Interviewer: The target is a DUF4124 domain-containing protein from Pseudomonadaceae.

Target sequence: MRWFPVIWLLASLAGHAHAEIYRWVDDQGRVHFSQRPQPGSEVVVVKPQVIERDAQTRQSEENLRRIMEVRQTERDEEKALRLEQRKRQQLECDRMGKQLAQFDRRMYWYEEDASGKKVEVDTRRVQERRAEIQAMIRERC

Starting minibinder: MDEIIFLFLMDKFEDEIEENRDGVFYNEFLERAAHHVISKLNENGINYERTPETVEYFMLLIAGILFPYVEELKKEAQ

Here is the predicted structure of the unmutated complex.
């Protein structure tokens, strides 16, 4: 996962002050907002709210910026971890699916005894293993 | 400032924002988000008075920040 979307988003926001926001009321009386015009929508005009930016306020903004850079790094790391966990789960689900397909291809199963000789496995045990894999897939996938 | 606001929003509303599929935000969500952002700014020494006008200003500022973000999420999901 790339950190690029956050930086790209900030670059996109540099010009957003010129984007218009549309407001409309749906059939259930709920108010909605979008950047796309809708039938019955109106452009919203909002008076900018301005505060005094004295030295203390500027210092607070700079402190916040530094804190939020750390939080952004933490967010990026968490997202990478979640993506890795989903990737591992997908690989496990794919592996179990391949194991299940082996049961559809093979009529007989073998195991080796202590001397290395192949002995046919009981069909009941094969069906139990197949059902176990199916249950794991249903639970974990 | 928009970066700071975005990160305040992600800290509290990430799931609601990322579940947005229509590129449309309801008034009730934007109002909750605006109150949260104003509170976080005030806690950190960036003082906004909580008036209906200020709340509406932040609602629209937040919407403008979030629209391009959710559009980008849609592109990545495809």
């Amino acid at each position: 996962m790339r950190w690029f979307p956050v930086i790209w988003l900030l670059a996109s926001l540099a010009g957003h002050a010129h984007a218009e926001i549309y407001r409309w009321v749906d059939d259930q009386g709920r108010v909605h907002f979008s950047q796309r015009p809708q039938p019955g929508s109106e452009v919203v005009v909002v008076k900018p709210q301005v505060i005094e930016r004295d030295a203390q306020t500027r210092q607070s903004e700079e402190n916040l910026r530094r804190i939020m850079e750390v939080r952004q790094t933490e967010r990026d790391e968490e997202k990478a971890l979640r993506l890795e966990q989903r990737k591992r789960q997908q690989l496990e689900c794919d592996r179990m699916g391949k194991q299940l397909a082996q049961f559809d291809r093979r009529m007989y199963w073998y195991e080796e005894d202590a001397s290395g000789k192949k002995v046919e496995v009981d069909t009941r045990r094969v069906q139990e293993r197949r059902a176990e894999i199916q249950a794991m897939i249903r639970e974990r996938c | 400032m928009d970066e700071i606001i975005f990160l305040f929003l992600m800290d509290k509303f990430e799931d609601e924002i990322e579940e947005n599929r229509d590129g449309v935000f309801y008034n009730e969500f934007l109002e909750r988000a605006a109150h949260h952002v104003i509170s976080k700014l005030n806690e950190n020494g960036i003082n906004y008075e909580r008036t209906p006008e200020t709340v509406e200003y932040f609602m629209l500022l937040i919407a403008g920040i979030l629209f391009p973000y959710v559009e980008e999420l849609k592109k990545e999901a495809q």

All structures and effects on binding are computed, not measured.

What does p.Ile4Met/p.Leu30His do, in the binder's first and second helices?

Designer: It is expected to make little difference, so the start remains the running best. Met4 keeps the contact Ile4 has with target Leu64 and adds Glu61, while the more polar His30 all but loses leucine's packing on target Phe33. The binder also shifts position, so neither mutation can be judged alone.

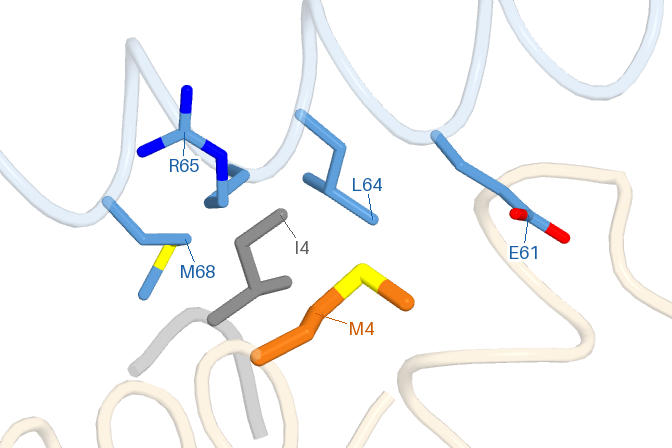
Binder p.Ile4Met near target Glu61, Leu64, Arg65 and Met68, with the old side chain gray, the new one orange and target residues blue. In every panel, a dashed line is a polar contact in that particular model; the text counts only contacts that most of the models share.

Interviewer: And p.Asp11Pro/p.Glu53Ile, in the first and third helices?

Designer: That is expected to be a much weaker binder. Originally, Asp11 forms a salt bridge with target Arg71, and Glu53 grazes target Gln49. The variant cannot be placed reliably. Proline removes the charge and may distort the helix, but Ile53 could share the blame.

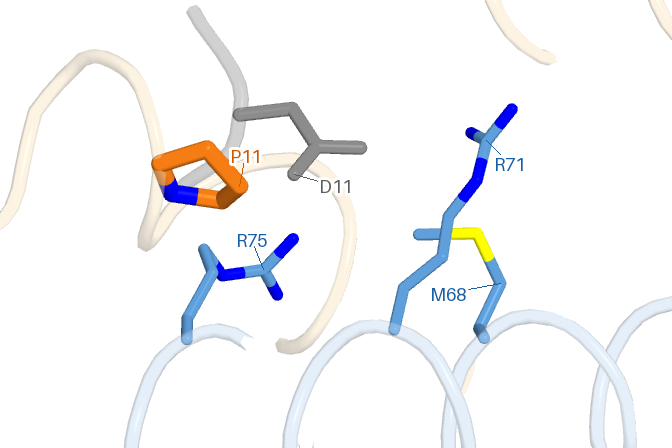
Binder p.Asp11Pro with target Met68, Arg71 and Arg75.

Interviewer: What about p.Tyr26Glu/p.Asn44His?

Designer: Predicted binding stays about level, and neither is kept. In the loop before the second helix, Tyr26 lies against target Arg30 and His32, whereas Glu26 finds no lasting partner. Within that helix, His44 rests on target Leu64 as asparagine does. Elsewhere, binder Phe25 loses its backbone hydrogen bond to target Phe33 and binder Glu56 gains a salt bridge with target Arg23, so gains may offset losses.

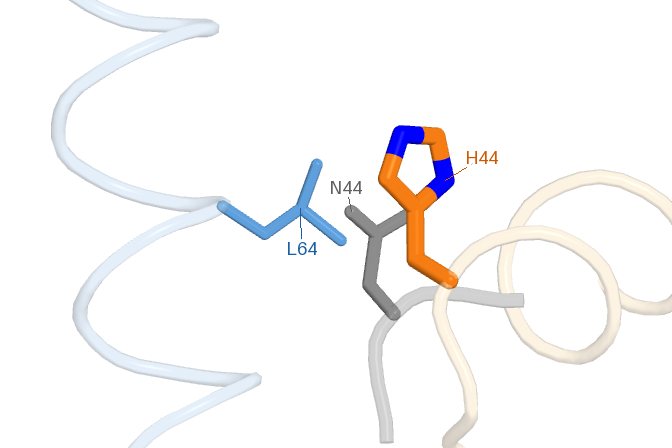
Binder p.Asn44His beside target Leu64.

Interviewer: How does p.Tyr48Leu fare, in the loop after the second helix?

Designer: It is expected to hurt. Tyr48 packs against target Ile51, and with leucine there is no dependable picture of the complex. A smaller hydrophobic side chain apparently cannot stand in for tyrosine.

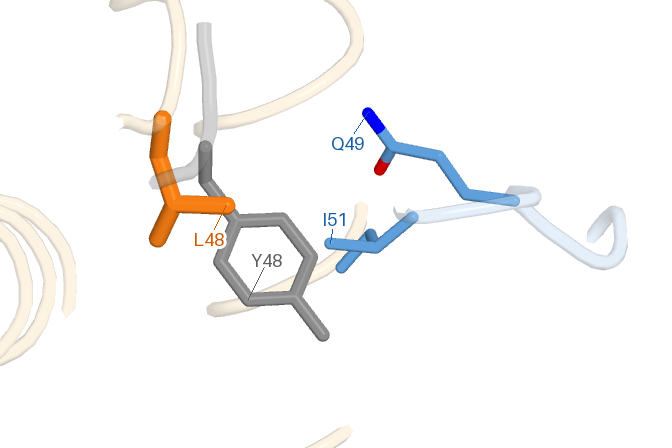
Binder p.Tyr48Leu with target Gln49 and Ile51.

Interviewer: And p.Ile46Val, in the same loop?

Designer: A weaker binder is expected. Ile46 leans on target Glu61. Valine is one carbon smaller and may fill that space less well, though its placement is too uncertain to tell.

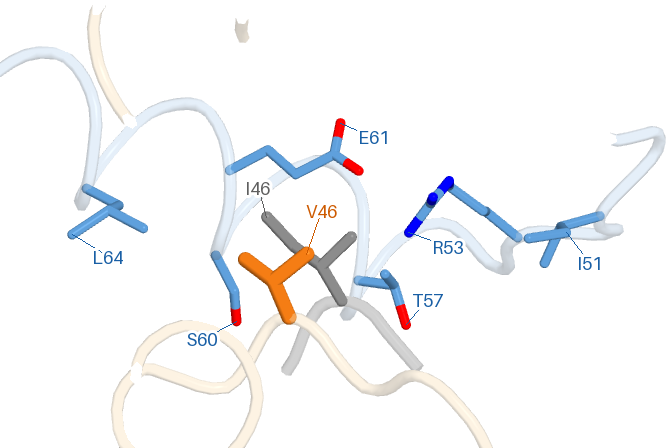
Binder p.Ile46Val with target residues including Thr57, Ser60, Glu61 and Leu64.

Interviewer: What happens with p.Tyr48Phe?

Designer: This is also expected to hurt. Phenylalanine retains the ring that meets target Ile51, yet the variant has no reliable bound arrangement. Both replacements lack tyrosine's hydroxyl, which suggests that it matters, although the contacts do not show why.

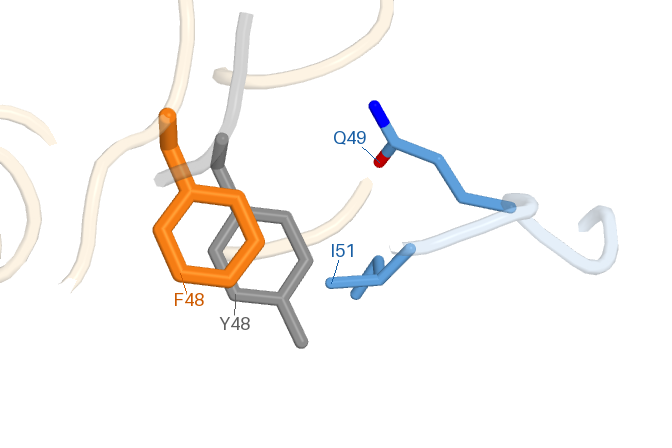
Binder p.Tyr48Phe with target Gln49 and Ile51.

Interviewer: What about p.Glu3Tyr/p.Phe67Ser, in the first and third helices?

Designer: The variant is expected to be a weaker binder. In the running best, Glu3 touches target Leu10, and Phe67 sits against target Ile21, Phe33, Ser34 and Gln35. Small, polar serine would plausibly leave that patch uncovered, but the new contacts are uncertain and the mutations come together.

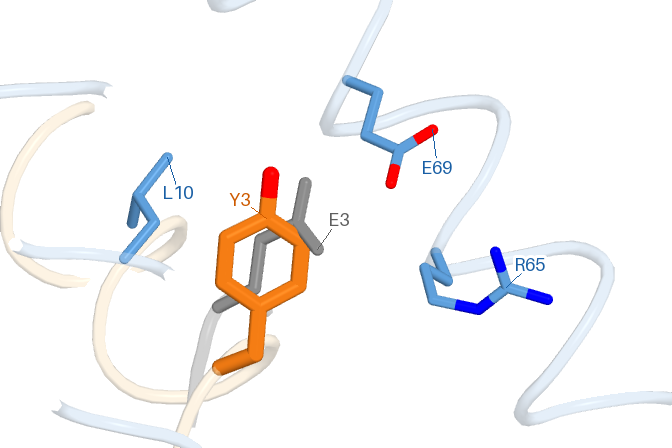
Binder p.Glu3Tyr with target Leu10, Arg65 and Glu69.

Interviewer: And p.Leu60Phe/p.Tyr69Ser, both in the third helix?

Designer: They are expected to hurt badly. Leu60 nestles among target Ile21, Phe33, Val44 and Val46, while Tyr69 only brushes target Leu9 and Lys79. Phenylalanine may be too bulky for that hydrophobic site. With no trustworthy placement for the variant, though, losing Tyr69 could also be responsible.

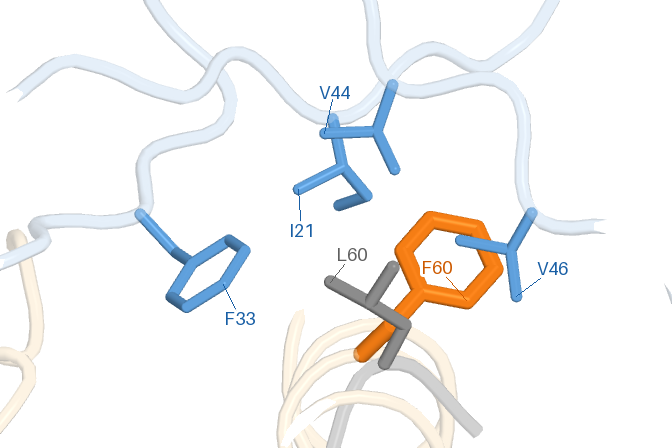
Binder p.Leu60Phe with target Ile21, Phe33, Val44 and Val46.

Interviewer: What does p.Glu53Leu do alone?

Designer: It is expected to weaken binding. Glu53 hardly reaches target Gln49, and where leucine would sit is unresolved, so the contacts offer no explanation.

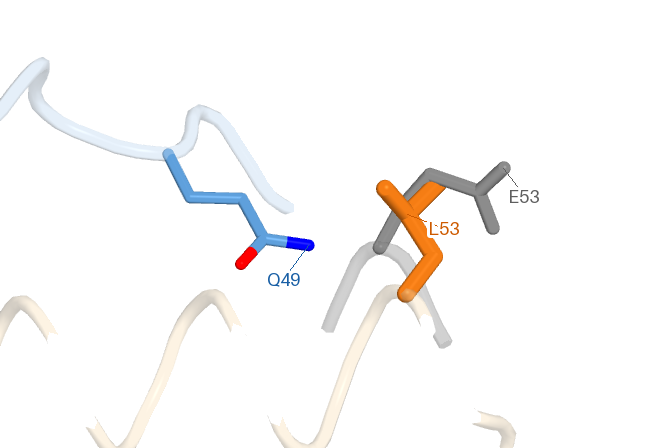
Binder p.Glu53Leu near target Gln49.

Interviewer: How about p.Asn27Ala/p.Gly45His, at either end of the second helix?

Designer: This is expected to be a stronger binder, and it becomes the running best. Like asparagine, Ala27 makes a backbone hydrogen bond to target Val31 and packs against Val31 and Phe33. His45, like glycine, only skims target Thr57 and Ser60. Nearby, binder Tyr26 gains a hydrogen bond to target Arg30. That may contribute, but neither mutation can be credited separately.

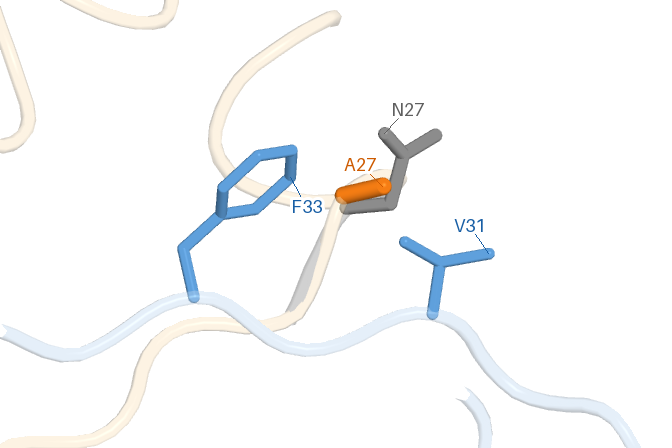
Binder p.Asn27Ala with target Val31 and Phe33.

Interviewer: On that background, what does p.Phe67Ile/p.Pro68Glu do?

Designer: A far weaker binder is expected. Ile67 still touches target Ser34 and Gln35 but loses the ring's hydrophobic partners, Ile21 and Phe33. Glu68 just reaches target Ser12 and Gln35, where proline has no consistent contact. Lost hydrophobic packing is a plausible cause, though replacing proline with a charge may matter too.

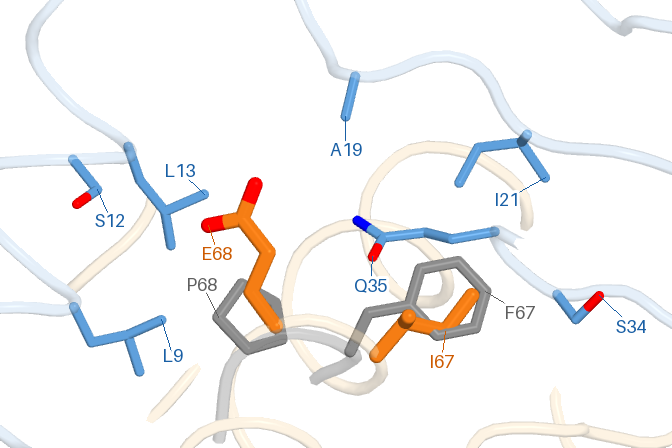
Binder p.Phe67Ile/p.Pro68Glu with target residues including Ser12, Ile21, Ser34 and Gln35.

Interviewer: And p.Leu7Lys/p.Phe67Tyr?

Designer: That pair is expected to hurt. In the first helix, Lys7 keeps leucine's contact with target Met68 but drops Gln72, and binder Glu14 loses its salt bridge to target Arg75. Of the target patch under Phe67, Tyr67 retains only Gln35. New backbone hydrogen bonds from binder Asp22 and Gly23 do not appear to compensate. Either the positive charge near target arginines or the added hydroxyl could be at fault.

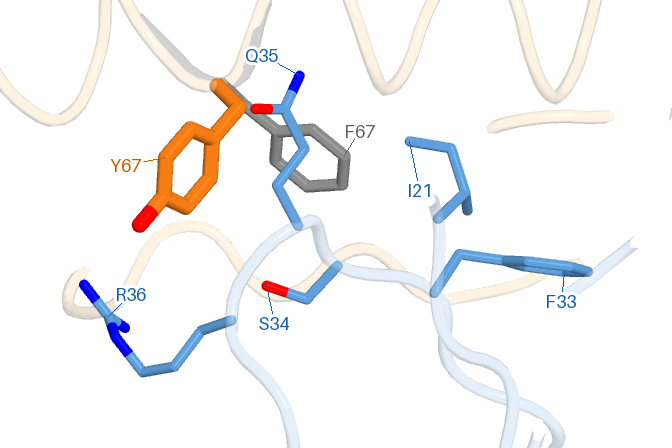
Binder p.Phe67Tyr with target Ile21, Phe33, Ser34, Gln35 and Arg36.

Interviewer: What about p.Tyr26Glu, now by itself?

Designer: It is expected to help, and it joins the running best. Glu26 replaces tyrosine's hydrogen bond to target Arg30 with a salt bridge and still lies against target His32. Charge pairing probably explains the gain, but it seems to depend on context. The bridge is absent in the earlier step, where the binder has His44 and lacks Ala27 and His45.

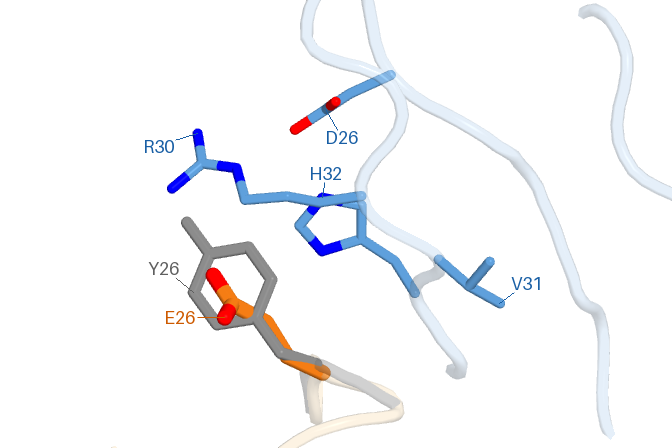
Binder p.Tyr26Glu with target Asp26, Arg30, Val31 and His32.

Interviewer: And p.Gly23Met, in that same loop?

Designer: The result is expected to be a weaker binder. Gly23 lightly touches target Phe33 and Ser34, whereas methionine makes no stable contact, and binder Val24 comes off target His32. The loop may need glycine's flexibility to lie along the target strand.

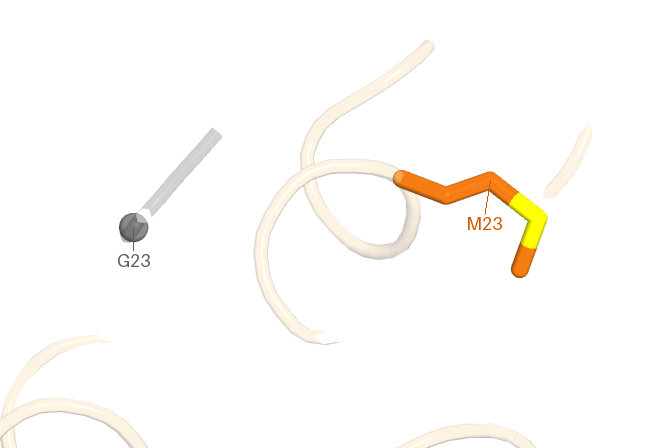
Binder p.Gly23Met, with the old binder superimposed on the new pose.

Interviewer: What does the nearby p.Phe25Tyr do?

Designer: No real change is expected, so Phe25 stays. Both residues form a backbone hydrogen bond with target Phe33, which probably makes the extra hydroxyl unimportant.

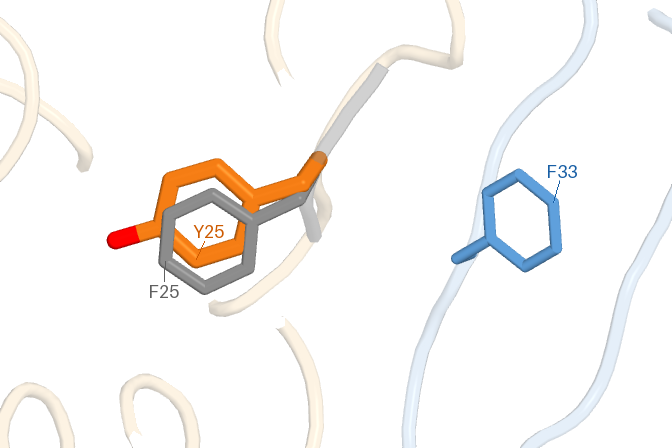
Binder p.Phe25Tyr beside target Phe33.

Interviewer: And p.Phe8Ile, in the first helix?

Designer: A stronger binder is expected, and the mutation is kept. Phe8 touches target Leu64 and Met68, and Ile8 only Met68. However, binder Asp11 now packs against target Met68 and Arg71, and binder Glu56 against target Val46. Some contacts go, including the salt bridge from binder Glu18 to target Lys79. The smaller side chain may let the helices settle together differently, though the contacts do not fully explain the gain.

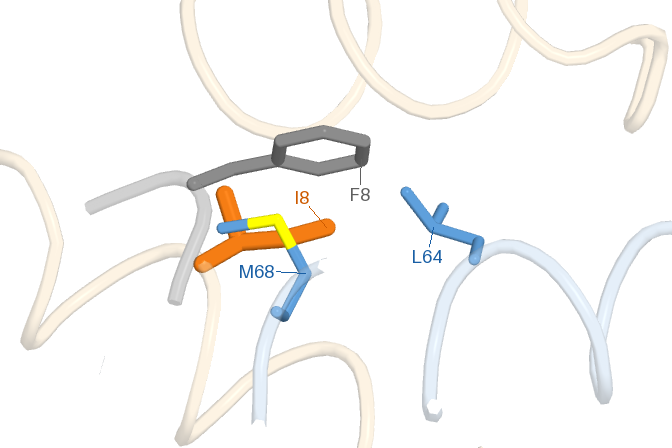
Binder p.Phe8Ile with target Leu64 and Met68.

Interviewer: Which design ranks highest overall?

Designer: The one carrying p.Phe8Ile/p.Tyr26Glu/p.Asn27Ala/p.Gly45His. It is expected to be a much stronger binder than the start, and its interface is predicted with confidence.

Its sequence: MDEIIFLILMDKFEDEIEENRDGVFEAEFLERAAHHVISKLNENHINYERTPETVEYFMLLIAGILFPYVEELKKEAQ

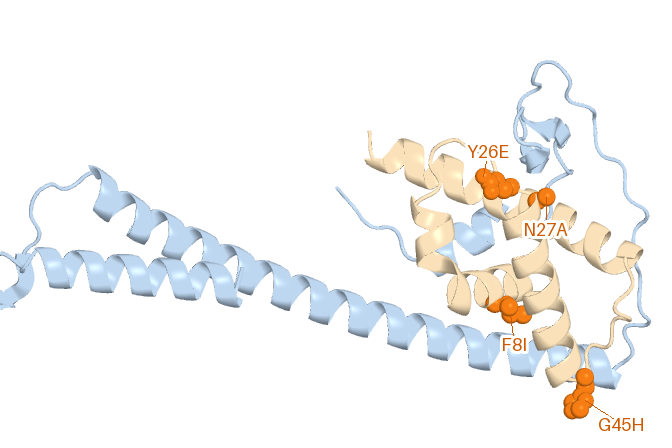
The whole final complex, with the target pale blue, the binder pale orange and side chains that differ from the start as orange spheres.

Interviewer: So what does this target want from a binder?

Designer: The predictions favor hydrophobic cover for target Ile21 and Phe33, supplied by binder Leu60 and Phe67, with Leu30 also on Phe33. Along the target strand, they favor backbone hydrogen bonds from binder residues 25 and 27, with phenylalanine or tyrosine at 25, glycine at 23 and, in the final background, glutamate at 26 facing target Arg30.

Against the target helix, they favor aliphatic side chains at binder positions 4, 7 and 8 around target Leu64 and Met68, and acidic ones at 11 and 14 for target Arg71, Arg75 and Lys79. Binder Ile46 and Tyr48 are best retained against target Glu61 and Ile51.

They disfavor trimming either of those binder residues, or placing methionine at 23 or leucine at 53. Proline at 11, lysine at 7, phenylalanine at 60 and replacements for Phe67 also look risky, though each appears only alongside another mutation.